The target was a STAS domain-containing protein from Streptosporangiaceae.

Target sequence: MINLIEPLSGLEVIGEIDRTTRTAWQEALAAVASKGEDVHLYLAELGFIDVRGTWLITDVAGTLPAGKRMFLHHPPRILKTVLTLIGSGSLPVVVESP

Starting minibinder: MVKVKKFIAKLPKKAISEILKKAEELDASFNITVINEKGEPVAVYGDSEKEFVANKKYGFEEKDLKKKGLELVVQSTSKKLAEFIKNKYGAEIN

Backbone model:
């Protein structure tokens, strides 16, 4: 389940990001990024995300205007692991813990 | 509808390719995290060879999968894939 959080360009994600939810995930990310503001992903109840789901995060973050960033709130361990492995430090992605 | 299955197995390197093929057959999503002897993740496989991710800081390459002391942790949203892996390789499922 992917819920928009207006007006802050935010998404609340519950359950899983996998093959069955991939299209909805891509569309939701594109929608919140279209405002051209900082994006906030609330991931405390995200139980699973695959590598492609993580690449969608980095792809969308790369489309944000200069100075805007994507903030990941309470990301699951696998998401942090993949971001570390791909070397996301040059991307406008910020990992927040609480 | 879907429960995440997490399990750890000692897998030969060819097991990764078999899991990739079976997951494609089942249309199943999964992650295989490769963990070194220090407990550090050094690679993740997703749902195809294009989704192999290696940590450049550790210098890990696909050829390094034959090194001893590696653990492979599999997560999947597919019960069928989890059962396949358990039956074929004797992996424990939590």
């Amino acid at each position: 389940m992917i819920n928009l959080i207006e007006p802050l360009s935010g998404l609340e994600v519950i359950g899983e990001i996998d093959r069955t939810t991939r299209t909805a995930w891509q569309e939701a990310l594109a929608a919140v990024a279209s405002k051209g503001e900082d994006v906030h992903l609330y991931l405390a109840e995200l139980g699973f995300i695959d590598v492609r789901g993580t690449w969608l995060i980095t792809d969308v973050a790369g489309t944000l205007p200069a100075g805007k960033r994507m903030f990941l709130h309470h990301p699951p361990r696998i998401l942090k692991t993949v971001l570390t492995l791909i070397g996301s430090g040059s991307l406008p992605v910020v990992v927040e813990s609480p | 509808m879907v429960k995440v299955k997490k399990f750890i197995a000692k897998l030969p390197k060819k097991a990764i390719s078999e899991i990739l093929k079976k997951a494609e057959e089942l249309d199943a999503s999964f992650n295989i995290t490769v963990i070194n002897e220090k407990g550090e993740p050094v690679a993740v496989y997703g749902d195809s060879e294009k989704e192999f991710v290696a940590n450049k800081k550790y210098g890990f390459e696909e050829k390094d999968l034959k090194k001893k002391g590696l653990e492979l942790v599999v997560q999947s949203t597919s019960k069928k894939l989890a059962e396949f892996i358990k039956n074929k390789y004797g992996a424990e499922i939590n």

All structures and binding effects below are computational predictions, not measurements.

V44S changed a binder strand residue that packed against target V51, I78, V82 and L85. The variant was predicted to hold the target more loosely than the starting design. Serine only grazed V51, V82 and L85, probably being too small and polar for this hydrophobic patch.

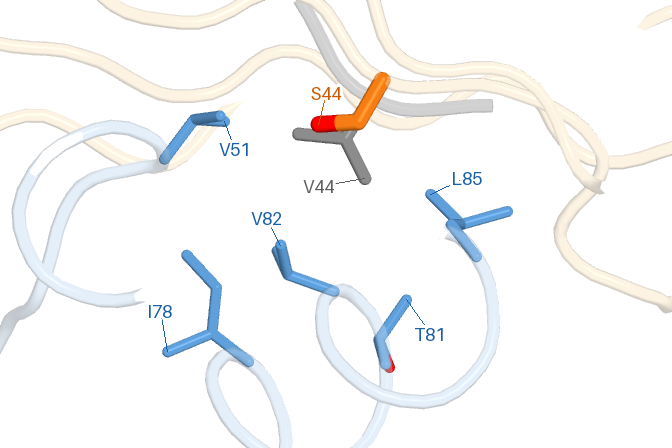
V44S near target V51, I78, V82 and L85, with the old side chain gray, the new one orange and target residues blue. The close-ups each come from a single predicted structure, whose polar contacts are dashed; only those that persist from model to model count as bonds in the text.

N31Q lengthened a strand residue that lay against target F48 and I78 and hydrogen-bonded to the I49 backbone. In a word, the prediction was worse. Glutamine touched target V51 and I78 but lost F48 and the hydrogen bond, while binder V44 lost contact with V51 and I78. The extra methylene probably carried the amide past its partner.

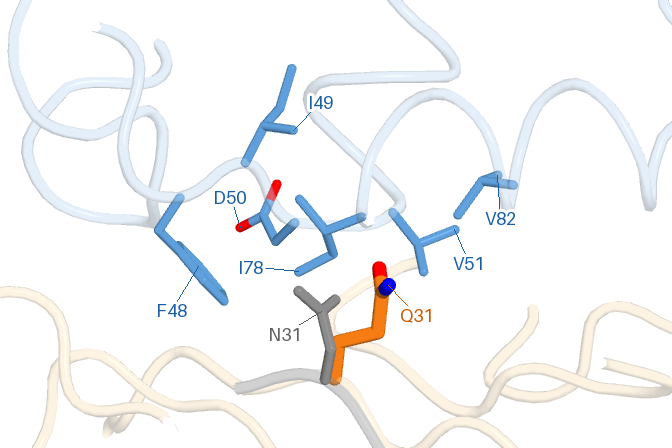
N31Q near target F48, I49, V51 and I78.

K79E reversed the charge of a binder helix residue with no steady target contact. The variant was expected to roughly equal the starting design in binding. Glutamate made no steady contact either, which probably explains the indifference.

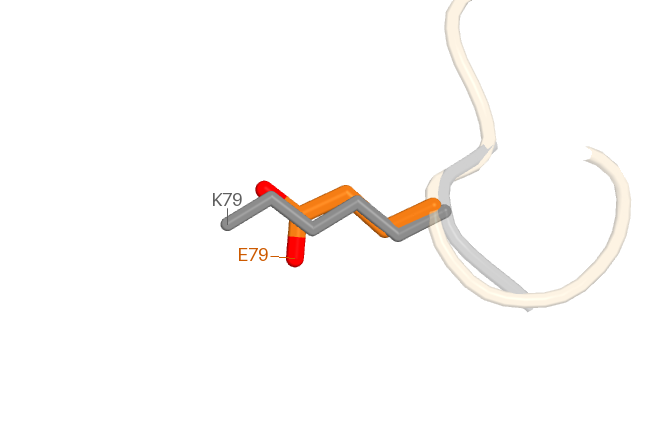
K79E, with no target residue close enough to be drawn.

A54Y enlarged a strand residue that only brushed target L85. Modelled binding was about the same. Tyrosine packed against target V51, W55 and I86 and hydrogen-bonded to W55, but binder S29 lost its contacts with target D18 and the R19 backbone. Gains and losses may have cancelled, and the starting design was retained.

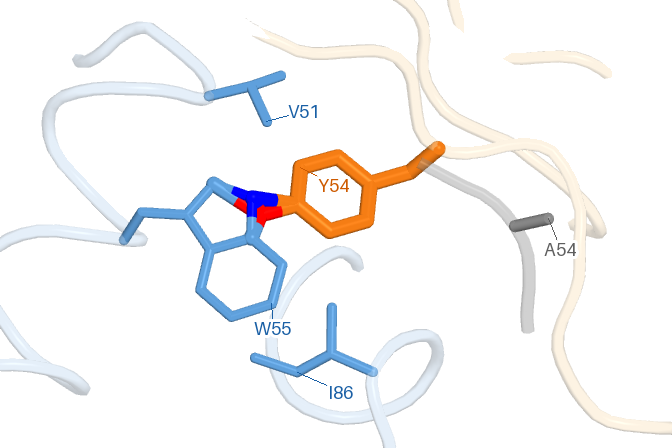
A54Y near target V51, W55 and I86, with the old binder superimposed on the new pose.

S29R+V44I altered two binder positions. S29, in a loop, touched target D18 and F48 and hydrogen-bonded to the R19 backbone, while V44 covered the hydrophobic patch. The pair was predicted to reduce affinity. Arginine formed a salt bridge with target D18, and isoleucine exchanged target V51 for T81. The R19 hydrogen bond disappeared, as did one from binder T77 to target D18. The new salt bridge may not have repaid these losses, but neither mutation could be blamed individually.

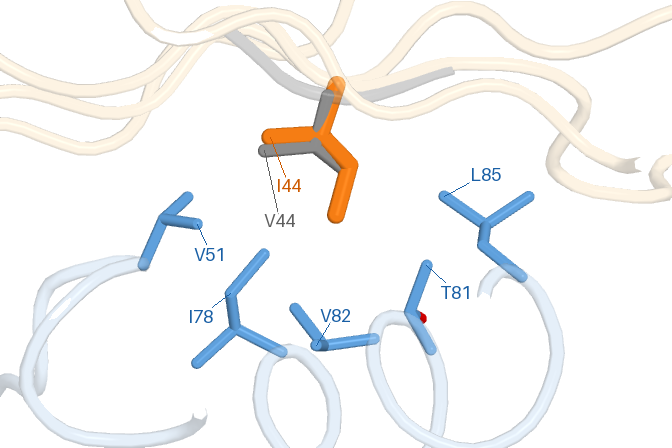
V44I near target V51, I78, T81, V82 and L85.

F30W enlarged a strand residue at the fringe of target F48 and D50. The variant was predicted to grip the target less tightly than the starting design. Tryptophan made the same marginal contacts, leaving the decline unexplained.

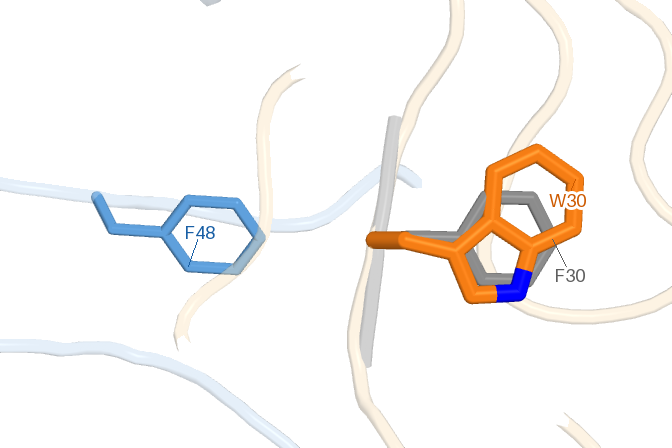
F30W near target F48.

F30L placed a smaller, aliphatic side chain at that same fringe position. The computed verdict was better, and this became the best design so far. Leucine still only skimmed target F48 and D50. Binder M1 gained contact with F48, binder V4 and Q75 lost it, and V44 lost target V51. These shifts offered no clear explanation, although leucine may have fitted better within the binder itself.

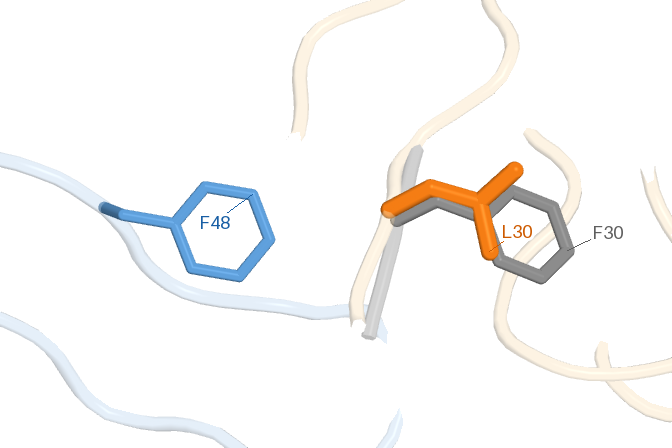
F30L near target F48.

V53I, made on the F30L design, extended a strand residue that contacted target W55, V82, L85 and I86. It was expected to roughly match the best design so far and was not kept. Isoleucine traded target I86 for V51, suggesting that either branched hydrophobic residue suited this surface.

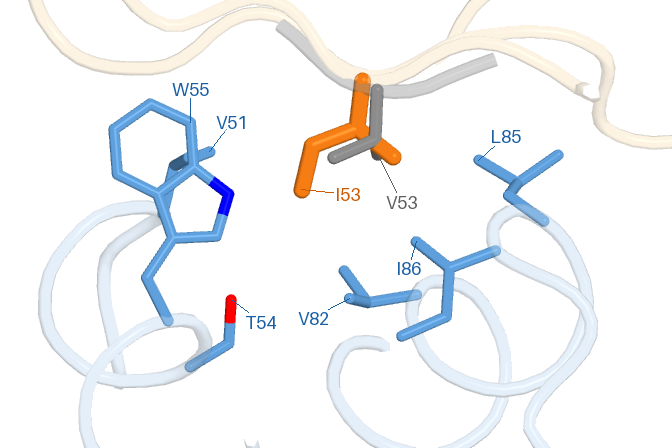
V53I near target V51, W55, V82, L85 and I86.

G46M added a side chain to a binder loop where glycine scarcely reached target V51. The model had it binding far worse than the best design so far. Methionine packed against target V51 and W55, but binder V44 lost target I78, and binder D47 lost its salt bridge to target R22. The added bulk may have displaced neighboring contacts, or the loop may have needed a backbone shape favored by glycine.

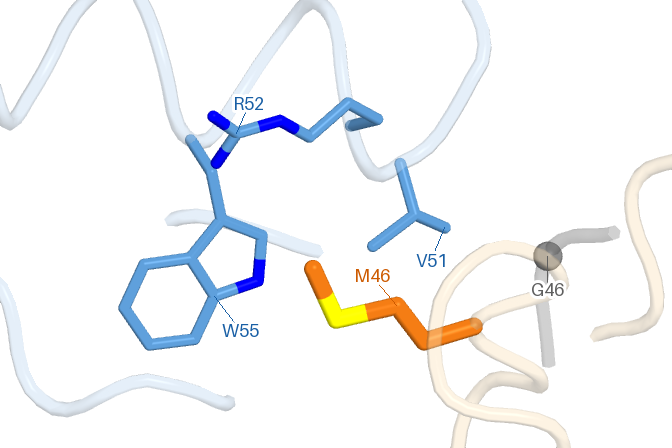
G46M near target V51, R52 and W55.

D27A+E51Y removed two acidic loop residues from the binder. D27 formed a salt bridge with target R19, and E51 formed one with target R52 while lying against W55. The pair was classed as strongly affinity-reducing in the prediction. Tyrosine contacted target V51, R52 and W55 and hydrogen-bonded to R52, while alanine hardly reached R19. Neutral contacts apparently could not replace both salt bridges, though the share of each mutation was unresolved.

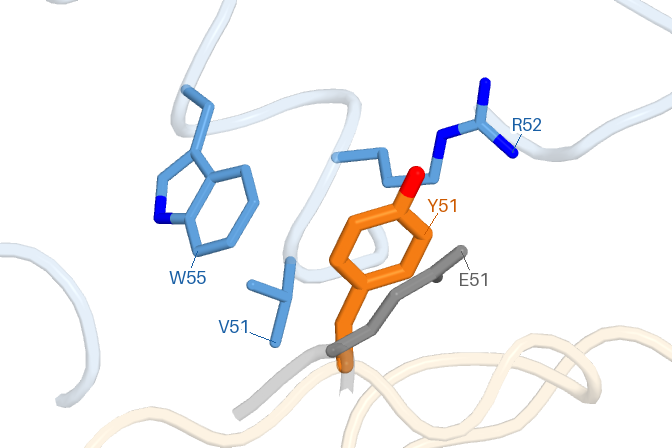
E51Y near target V51, R52 and W55.

G46I+D47E changed the glycine near target V51 and the adjacent aspartate, which bridged to target R19 and R22 while sitting close to the like-charged D50. The variant was predicted to hold the target far more loosely than the best design so far. Isoleucine contacted target V51 and W55, and glutamate kept only the R19 bridge. As with G46M, binder V44 lost target I78. This was consistent with crowding at position 46, although D47E may also have contributed.

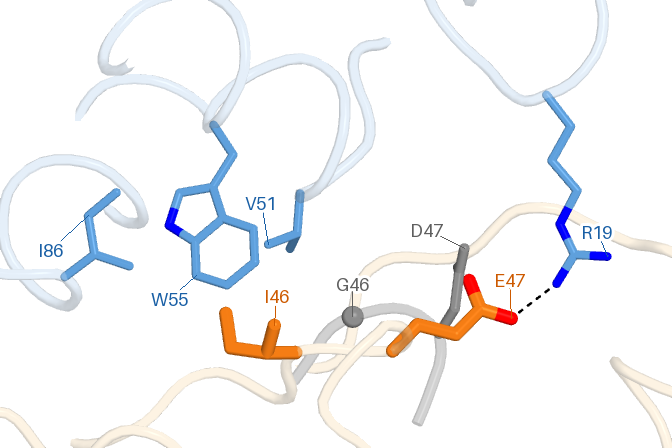
G46I+D47E near target R19, V51, W55 and I86, with the old binder superimposed on the new pose.

D27L+D47R replaced both binder aspartates that paired with target R19, one of which also paired with R22. In short, predicted binding was worse. Leucine made only glancing contact with R19, and the new arginine put a positive charge beside it. Lost salt bridges and added repulsion probably accounted for the combined effect.

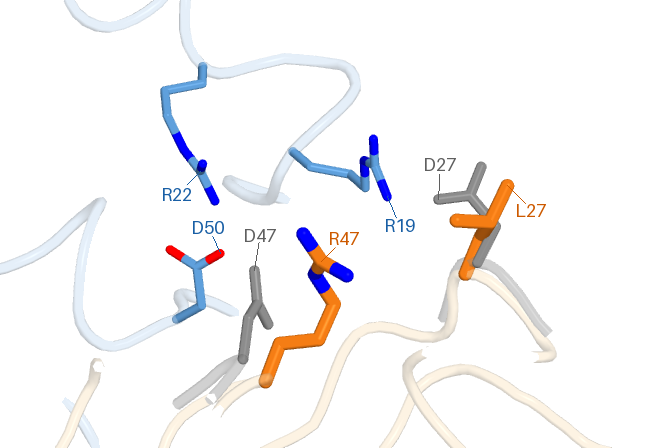
D27L+D47R near target R19, R22 and D50.

M1Q+N31T changed the binder's N-terminal residue, which rested on target F48, and the asparagine bonded to the target I49 backbone. The variant was expected to fall short of the best design so far. Glutamine touched target G47 instead of F48. Threonine kept target F48 and I78 but lost the hydrogen bond, a plausible cost shared with N31Q, though not isolated here.

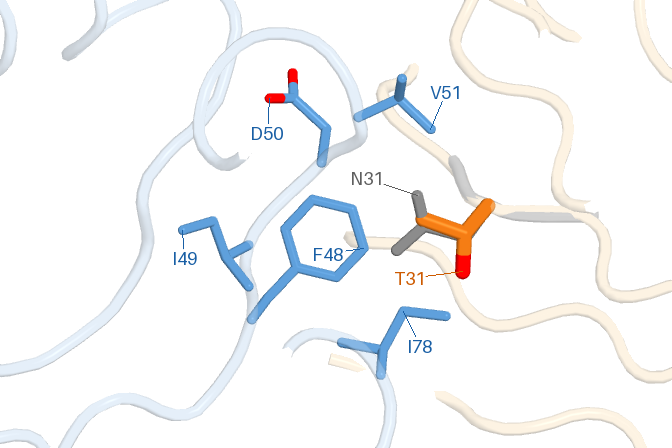
N31T near target F48, I49 and I78.

L30Y returned an aromatic ring to the position bordering target F48 and D50. It was predicted to make the binder bind worse. Tyrosine remained marginal to the interface, but binder M1 and N31 lost target F48, and V53 lost target W55. As phenylalanine, tryptophan and tyrosine all trailed leucine, a ring here may have disturbed the binder's own packing.

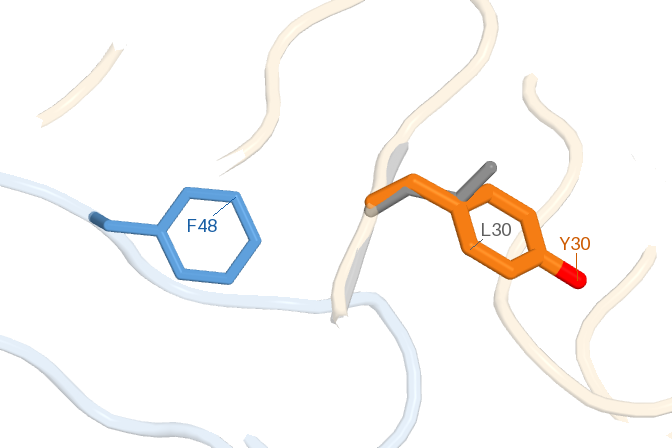
L30Y near target F48.

M1E put a charge in place of the methionine resting on target F48. The prediction classed it as affinity-neutral, and it was not adopted. Glutamate made no steady target contact, so the methionine's packing appeared dispensable.

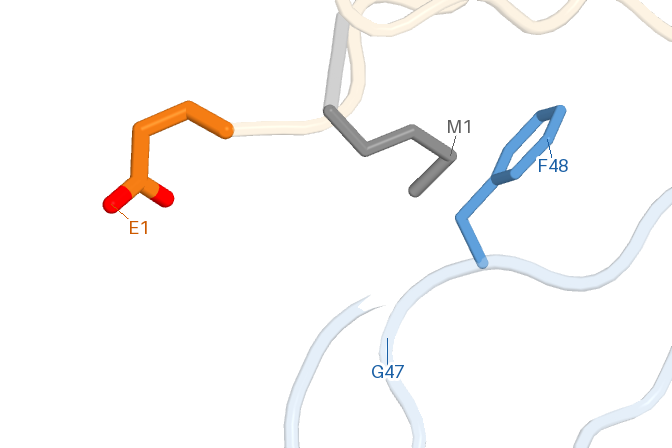
M1E near target G47 and F48.

K50E+N55S changed two binder loop residues: K50 had no steady target contact, and N55 lay against target L85. The variant was predicted to hold the target more tightly and became the best design so far, retaining F30L. Glutamate made no steady contact, and serine only grazed L85. However, binder S29 gained a hydrogen bond to target D18, and binder K56 took over target I86 from V53. The smaller serine may have let the loop settle, or the added negative charge may have suited the target's arginines; the two effects were not separated.

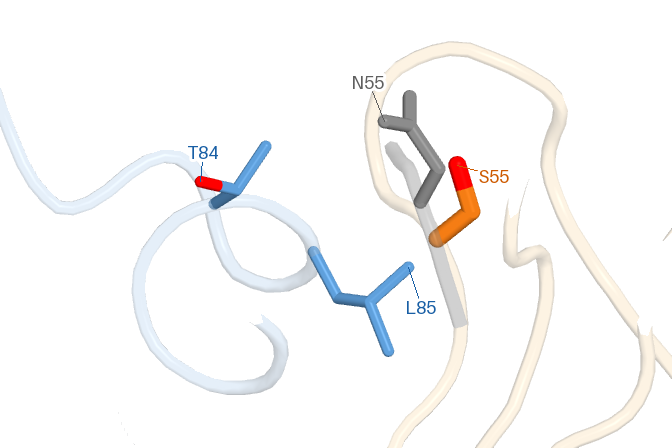
N55S near target T84 and L85.

L20V+Q75E altered a binder helix residue without steady target contact and a strand residue at the edge of target F48 and I78. The predicted result was neutral relative to the best design so far, and neither mutation was kept. Both positions remained peripheral, which probably explains the tolerance, although the hydrogen bond from binder S29 to target D18 and the bridge from binder D47 to target R22 were lost.

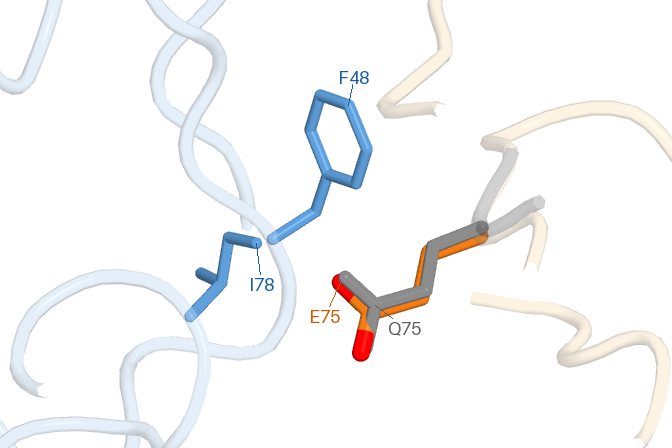
Q75E near target F48 and I78.

S29P+E51L replaced the binder serine that touched target F48 and hydrogen-bonded to D18, together with the glutamate paired with target R52. The variant was expected to bind less well than the best design so far. Proline still contacted target D18 and F48, and leucine lay against R52 and W55, but the hydrogen bond and salt bridge were gone. Packing alone seemed a poor substitute, though either mutation could have been responsible.

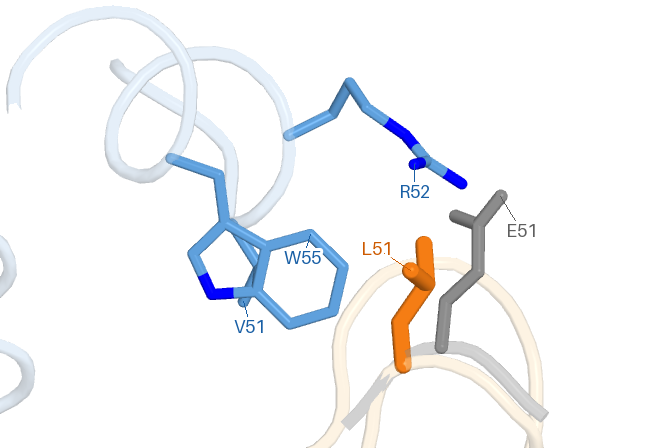
E51L near target V51, R52 and W55.

The best design overall carried F30L+K50E+N55S. It was predicted to bind far better than the starting design, with a confidently modelled interface.

Final sequence: MVKVKKFIAKLPKKAISEILKKAEELDASLNITVINEKGEPVAVYGDSEEEFVASKKYGFEEKDLKKKGLELVVQSTSKKLAEFIKNKYGAEIN

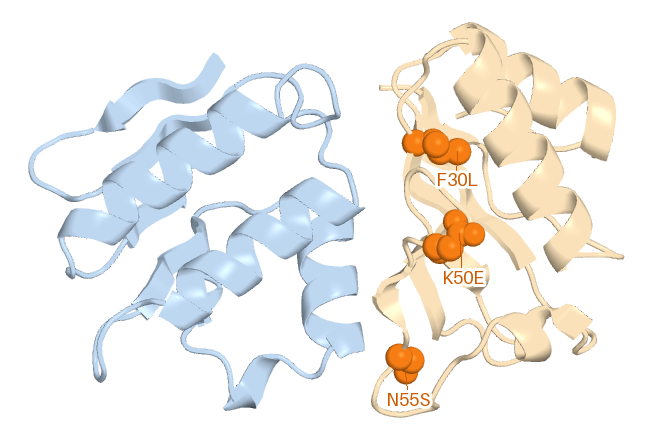
The final complex, with the target pale blue, the binder pale orange and the side chains that differ from the start as orange spheres.

The predictions favored a compact hydrophobic center surrounded by polar partners. Binder V44 covered target I78 and L85, and valine or isoleucine at binder position 53 covered target W55, V82 and L85. Asparagine was preferred at position 31, where it packed against target F48 and I78 and bonded to the I49 backbone. Acidic binder residues at 27, 47 and 51 met target R19, R22 and R52, respectively, and binder S29 bonded to target D18, although these four positions were changed only in pairs of mutations.

The models also favored glycine at binder position 46, leucine at 30, and E50 together with S55, while tolerating changes at 1, 54 and 79. They argued against bulk at 46, aromatic rings at 30, a small polar residue at 44, and trading the salt bridges to the target's arginines for additional packing.